# Mutating a minibinder against a protein phosphatase 2C domain

The target is a protein phosphatase 2C domain-containing protein from Imhoffiella purpurea.

Target sequence: MDEALTDWAEDPQGIARAIGTEFHYLFHKAAQLAVQSIEREAETRGAAPRDYATTLLAAATRRLDGEIFLASFWMGDGAIAAYGPRGRVRLMGSPDGGEFAGQTRFLDRASISDQGFAKRIGIGRFADLDAVLLMTDGVSDPRFETDNGLSDPARWDALWDDLVPLLESPDPEQRIADWLGFFSPGHHDDRTIALLW

Starting binder, 87 residues: MKLRIESIIERELKDGRKLLFTTLVDEDGRPAAHVYYSRRPDDELGIITIRRLPTKNKKPAELVRDAIAEVFGERFPKARVEIAASN

Folding the sequences together gives this model.
Amino acid sequence: MDEALTDWAEDPQGIARAIGTEFHYLFHKAAQLAVQSIEREAETRGAAPRDYATTLLAAATRRLDGEIFLASFWMGDGAIAAYGPRGRVRLMGSPDGGEFAGQTRFLDRASISDQGFAKRIGIGRFADLDAVLLMTDGVSDPRFETDNGLSDPARWDALWDDLVPLLESPDPEQRIADWLGFFSPGHHDDRTIALLW
Amino acid sequence: MKLRIESIIERELKDGRKLLFTTLVDEDGRPAAHVYYSRRPDDELGIITIRRLPTKNKKPAELVRDAIAEVFGERFPKARVEIAASN
């Protein structure tokens, strides 16, 4: 059972404050553990560290007292969006332009020790949402094309209209995997989409 | 190109969710996508992660998912957490 929140169950205002603080701490701790595990696996396999490099976009939600608390973390390009109701979107992170424009930032020991780590955490509270969407740039780049496209709620409405029938189908695994096979000239990156819906 | 389901592996998480790990293959039998899909009967939002694999190394994303599950599962088992990651 959720013992970590038991002491807070009788104080919804206290649990709301605790949720925001804990998400920040937990993303940092999870990033540290992930980097440690990746380094061990690469060493065990005798692999070059570059073969194990990864970006990370993450979102955590908790519904409490009629509200949705959302925390985000981003290391790399792509998009994290709180979507809904129709016509509304809030970006929960920005593409990683970094100090070297065009370079992808990866989850590694240097990046998680950087004093700017906290700036990669977003916190939001919402009365209503249809979904939280996370996607790597293999999905977001061809779908939205520009920063203006990413900020355009109509583009997100169109995306959600495409996704809902797939999610409601008897075989969502097959339908969404087929959907990710969309043609995009010159785009051969892997394509990852994640939904909390 | 139409993908074919090769395997579905089911795991039950501590919070009662069932995690489905589905591997899809192309016409040559090569892994082409992975889908992580979980649902609870009382969830207001579903959880689905779909990764189409253009690369041979899916291990970093799996290790990140394990780290997230360990850290959040212990402290906030009712929090709903998902990721997108690219090698």

The binder's fourth strand pairs with the target backbone from Arg191 to Trp197, and its fifth strand with target Leu57 to Thr61. Between these strands, a binder helix covers a largely hydrophobic target surface that includes Phe23, Leu26 and Ala30.

All structures and outcomes here are computational estimates, and none has been measured. Each variant is built from and compared with the incumbent, the best design so far. Mutations are always in the binder.

## 1. Ile48Leu/Lys59Phe/Lys78Arg

Strand residue Ile48 rests on target Leu195 and Trp197, helix residue Lys59 on target Glu41 and Tyr52, and loop residue Lys78 on target Asp2 and Arg62. Predicted affinity falls sharply.

Leu48 packs against target Ile176 instead, and Phe59 against target Ile38 and Thr54. Arg78 forms a salt bridge with target Asp2 but approaches the positive Arg62. Displaced packing or charge repulsion could be responsible.

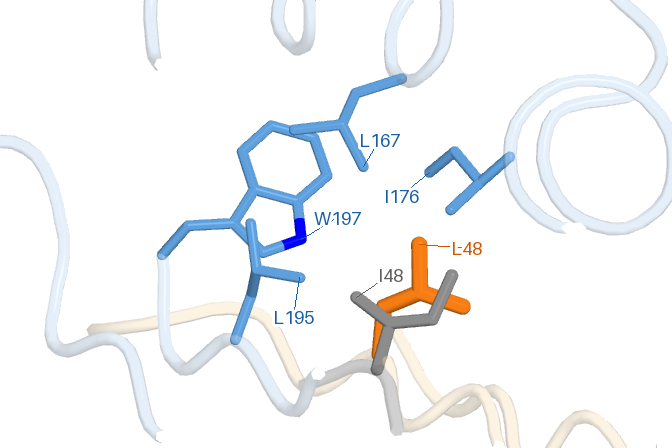
Ile48Leu beside target Ile176, Leu195 and Trp197, with the old side chain gray, the new one orange and target residues blue. Here and below, any dashes link polar atoms that lie close in one sampled model; only those that persist from model to model count as bonds in the text.

## 2. Pro60Ala/Arg75Lys/Asn87Gln

In the helix, Pro60 touches target Ile38, Tyr52 and Thr54, while Arg75 meets target Glu22 and Leu26. Terminal Asn87 hydrogen-bonds to the target backbone. This variant is predicted to bind worse.

The binder shifts, Ala60 retains only target Tyr52, and Lys75 keeps the salt bridge to target Glu22 but leaves Leu26. Conserving a charge need not conserve packing.

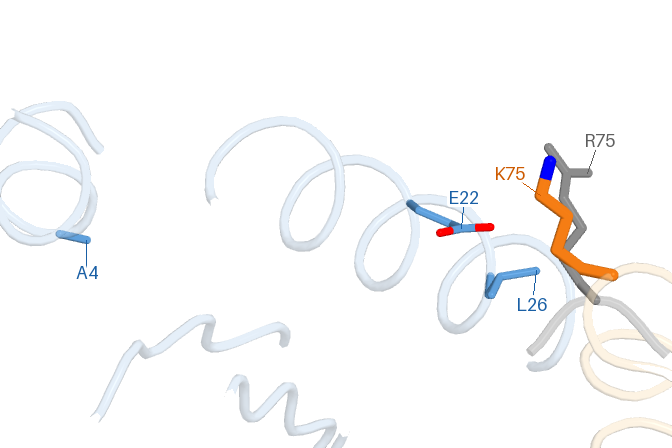
Arg75Lys with target Glu22 and Leu26.

## 3. Ala33Val/Pro60Lys/Glu82Val

Third-strand Ala33 grazes target Ala177, Pro60 sits against target Ile38, Tyr52 and Thr54, and fifth-strand Glu82 pairs with target Ala59. Predicted affinity decreases.

In a shifted pose, Val33 reaches target Leu180 and Lys60 bonds to the backbone of target Asp51, but Val82 has no lasting contact. Disturbed strand pairing may outweigh the additions.

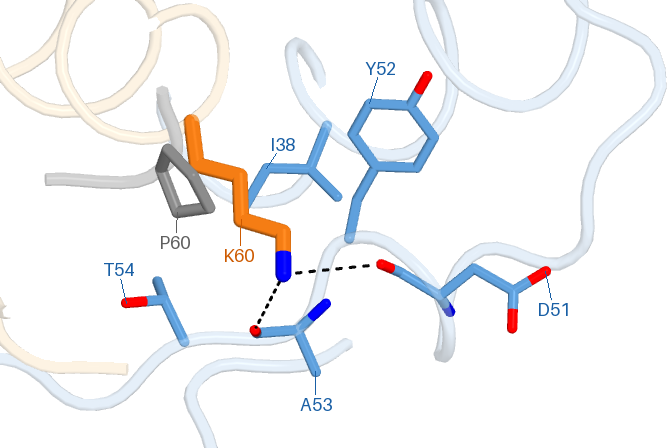
Pro60Lys with target Ile38, Asp51, Tyr52 and Thr54.

## 4. Ile50Phe/Arg51Glu/Phe76Tyr

On the fourth strand, Ile50 contacts target Ile176, Ala177 and Leu180, and Arg51 forms a salt bridge with target Asp190. Just past the helix, Phe76 touches target Leu5, Phe23 and Leu26. The combination is predicted to be tolerated, and the incumbent stays.

Glu51 trades its salt bridge for contact with target Thr192. Phe50 and Tyr76 keep much of the hydrophobic packing, which may explain the unchanged result.

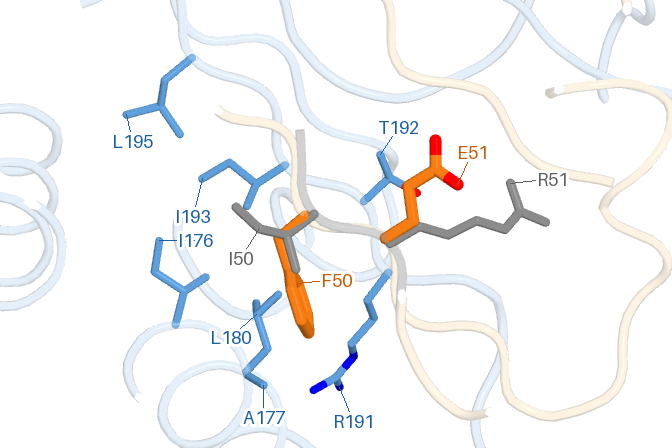
Ile50Phe/Arg51Glu with target Ile176, Leu180 and Thr192.

## 5. Gly46Val/Ile50Ser/Glu82Ala

These strand residues pair with target Trp197, Ile193 and Ala59, respectively. Predicted affinity holds about level, so the mutations are not kept.

Val46 packs against target Trp197 without the backbone bond, Ser50 pairs with target Thr192, and Ala82 preserves the old contacts. New backbone bonds may compensate for those lost.

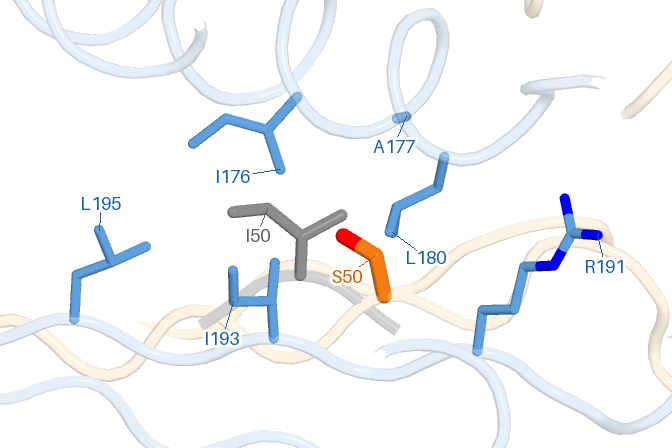
Ile50Ser with target Ile176, Leu180 and Ile193.

## 6. Ile50Val/Lys59Thr/Phe76Asp

Ile50 faces the target helix bearing Leu180, Lys59 lies against target Glu41 and Tyr52, and Phe76 covers target Leu5, Phe23 and Leu26. The result is a large predicted loss.

Val50 keeps its partners, but Thr59 nearly disengages, and Asp76 exchanges hydrophobic packing for a salt bridge with target Arg62. The latter two mutations are the likelier causes.

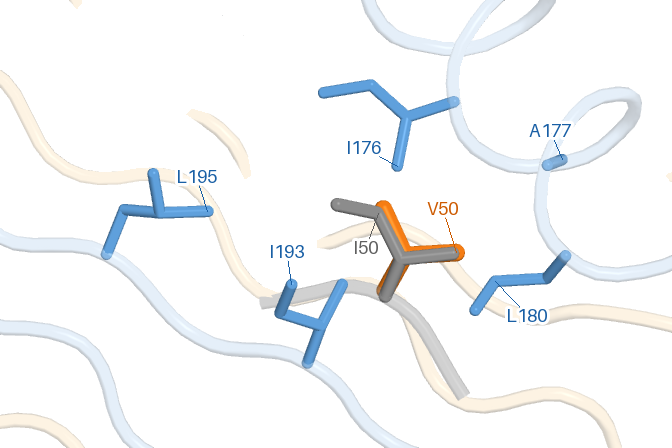
Ile50Val with target Ile176, Ala177 and Leu180.

## 7. Ile50Val

Here only Ile50 changes, at its contact with target Ile176, Ala177 and Leu180. Predicted affinity rises, making this variant the incumbent.

Valine keeps the same partners, while binder Tyr37 gains target Glu173 and binder Ile48 gains target Ile176. A smaller side chain that still suits a strand may let its neighbours settle closer. This also points to Lys59Thr, Phe76Asp or both as the problem in variant 6.

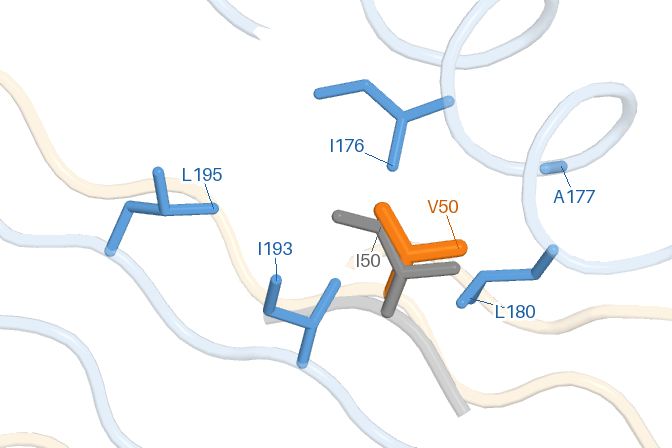
Ile50Val among target Ile176, Leu180, Ile193 and Leu195.

## 8. Leu20Asn/Leu24Phe/Arg80Ser

On the second strand, Leu20 has no stable target contact and Leu24 touches target Gln174 and Ala177. Fifth-strand Arg80 bonds through its backbone to target Thr61. The set is predicted to be advantageous and joins Ile50Val in the incumbent.

Phe24 extends to target Glu173, which Asn20 brushes, and Ser80 retains the backbone bonds. The aromatic ring's broader coverage is a plausible contributor, though no variant isolates it.

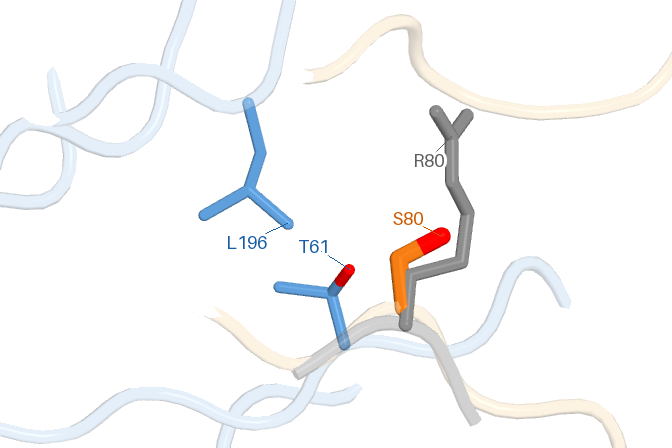
Arg80Ser with target Thr61 and Leu196.

## 9. Val81Thr

Val81, on the fifth strand, sits against target Ala60. Predicted affinity decreases steeply.

Thr81 loses that contact and the binder moves. Threonine resembles valine in shape but replaces a methyl with a hydroxyl, so this position probably needs a nonpolar group.

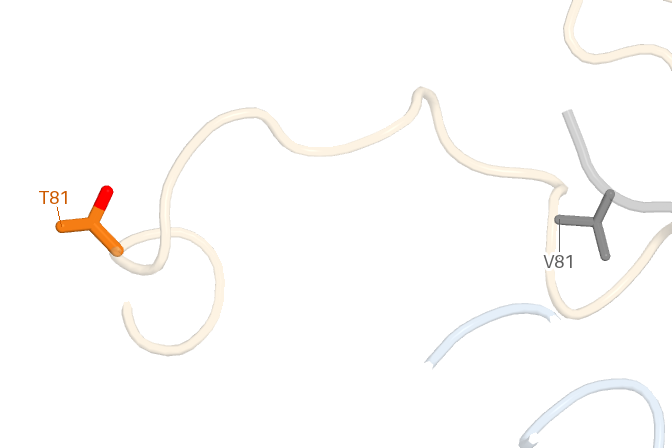
Val81Thr, with the old binder laid onto the new pose and no target residue near enough to draw.

## 10. Leu3Tyr/Phe24Arg/Arg51Lys

Loop residue Leu3 and strand residue Phe24 both contact target Gln174 and Ala177, while Arg51 pairs with target Asp190. The variant is predicted to bind far worse.

The pose changes: Tyr3 disengages, Arg24 retains only target Ala177, and Lys51 moves to target Leu56. Poorer coverage of the target helix may contribute.

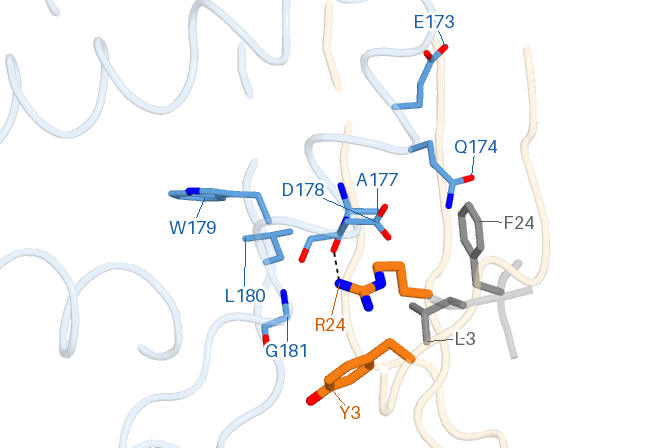
Leu3Tyr/Phe24Arg with target Glu173, Gln174 and Ala177.

## 11. Pro60Glu/Val71Asp/Phe72Tyr

Along the helix, Pro60 touches target Tyr52 and Thr54, and Val71 touches target Leu26, Lys29 and Ala30. Phe72 nestles among target Phe23, Leu26, Phe27 and Ala60. These mutations are predicted to be severely damaging.

No reliable bound arrangement emerges, so new contacts cannot be assigned. Burying charged and polar groups on this largely hydrophobic surface is probably costly.

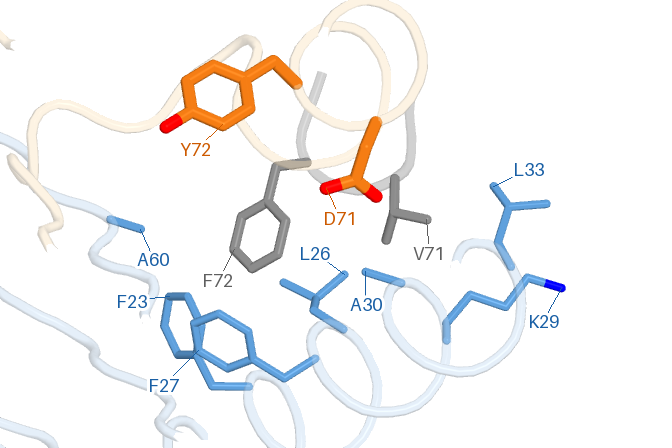
Val71Asp/Phe72Tyr laid onto the earlier design's pose, near target Phe23, Leu26, Phe27 and Ala30.

## 12. Leu45Val/Arg52Tyr/Ile83Val

Loop residue Leu45 has contacts that include target Leu196 and Trp197. On the strands, Arg52 lies over target Leu180 and Gly181, and Ile83 over target Leu56 and Ala58. Predicted affinity increases, and all three mutations enter the incumbent.

Binder Tyr52 loses a hydrogen bond to target Ala177 but keeps the strand pairing and adds packing against target Arg191. Both valines touch less than their predecessors. Replacing a positive charge with a ring beside target Arg191 may help, although the effects cannot be separated.

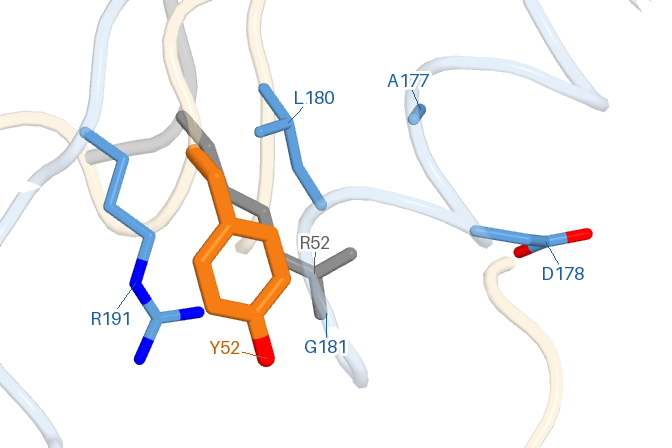
Arg52Tyr with target Leu180, Gly181 and Arg191.

## 13. Gly46Val/Phe76Gln/Glu82Leu

Gly46 and Glu82 pair with target Trp197 and Ala59, while Phe76 now contacts target Met1, Leu5, Phe23 and Arg62. A predicted loss follows.

Val46 gives up its backbone bond and touches target Leu196, and Leu82 adds target Leu134 and Leu195. Gln76 hydrogen-bonds to target Arg62 but leaves Met1 and Leu5, possibly a poor exchange.

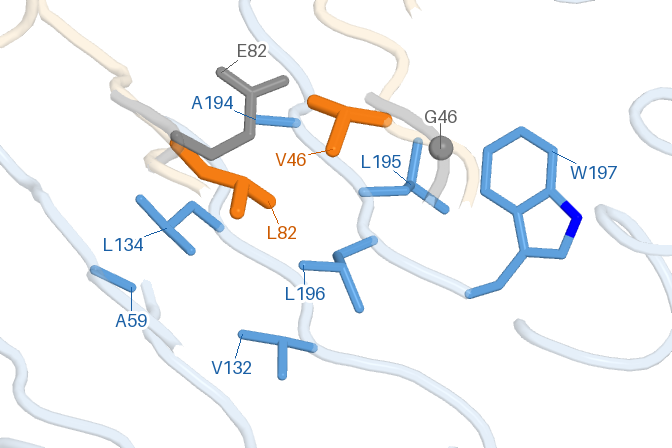
Gly46Val/Glu82Leu with target Leu134, Leu196 and Trp197.

## 14. Phe76Gln

Phe76 alone changes, at the same cluster around target Leu5 and Phe23. Predicted affinity falls a long way.

Gln76 again bonds to target Arg62, but loses target Met1, Leu5 and Phe23. A polar bond apparently cannot replace the ring's packing, consistent with the tyrosine and aspartate variants. The other mutations in variant 13 may have softened this loss.

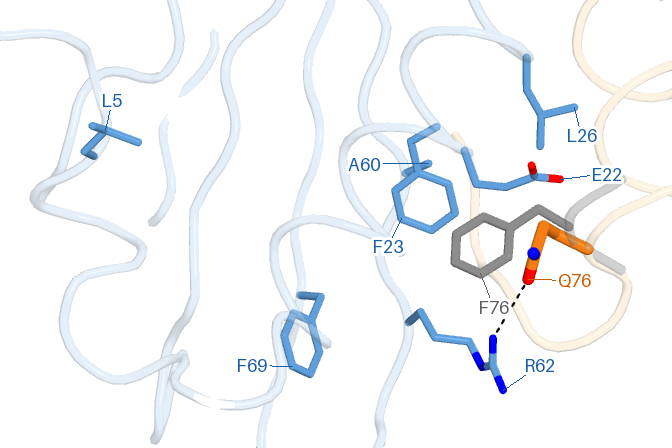
Phe76Gln with target Leu5, Phe23, Leu26 and Arg62.

## 15. Asn57Asp

Asn57, in the loop before the helix, leans on target Tyr52. The mutation is predicted to be damaging.

Asp57 gains a salt bridge to target Arg45 and a hydrogen bond to target Tyr52, with packing both gained and lost elsewhere. These contacts do not readily explain the decline.

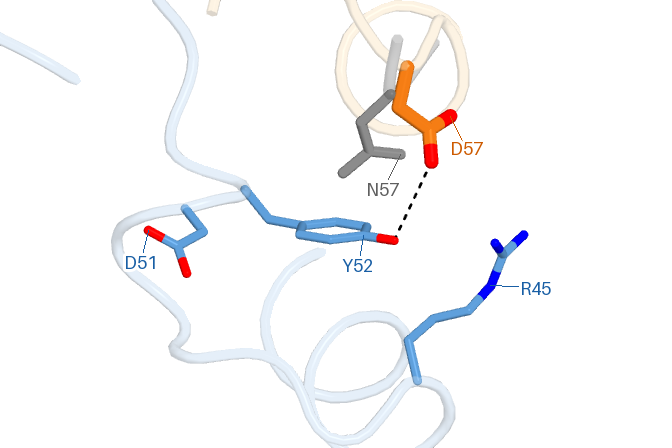
Asn57Asp with target Arg45, Asp51 and Tyr52.

## 16. Ala85Ile

Near the binder's end, Ala85 only skims target Thr54, Thr55, Thr136 and Thr192. Predicted affinity is essentially unchanged, and the incumbent remains.

Ile85 packs against target Thr54 and Leu56, and its backbone bonds to target Thr192. Losses elsewhere, including binder Pro60's contact with target Thr54, may cancel the benefit.

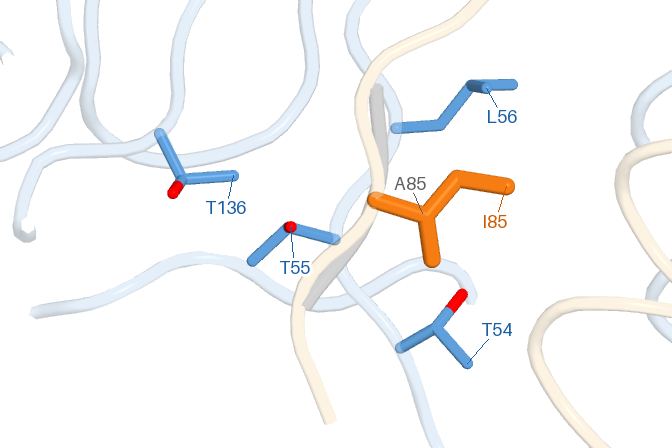
Ala85Ile with target Thr54, Thr55, Leu56 and Thr136.

## The final design

Variant 12 is the best overall and is predicted to bind far better than the start. It carries Leu20Asn/Leu24Phe/Leu45Val/Ile50Val/Arg52Tyr/Arg80Ser/Ile83Val.

Final sequence: MKLRIESIIERELKDGRKLNFTTFVDEDGRPAAHVYYSRRPDDEVGIITVRYLPTKNKKPAELVRDAIAEVFGERFPKASVEVAASN

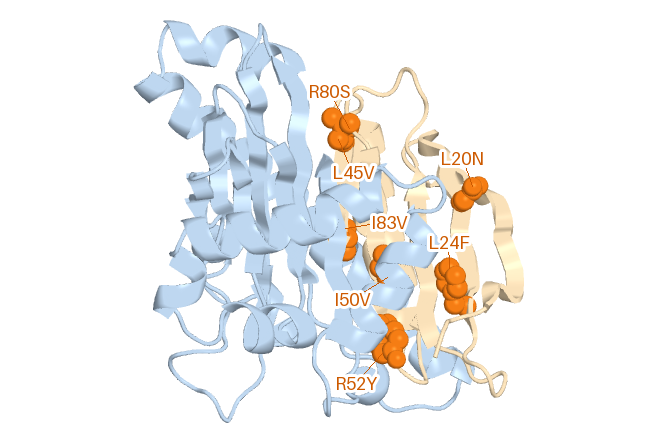
The final complex, with the target pale blue, the binder pale orange and side chains that differ from the start as orange spheres.

## What this target wants

The predictions favor a binder whose two strands pair with the target backbone, through positions 46 to 52 and 80 to 84, and whose helix presents a nonpolar face including Val71 and Phe72. Single mutations give the clearest preferences in the binder: valine over isoleucine at 50, nonpolar valine at 81, an aromatic ring at 76, and asparagine over aspartate at 57. Aromatics at binder positions 24 and 52 and proline at 60 also appear favored, though only combinations support them.

The predictions argue against polar replacements at the hydrophobic contacts of binder positions 76 and 81, and probably 71 and 72. They also disfavor changes that shift the binder's pose, and they do not reliably reward an added salt bridge or hydrogen bond.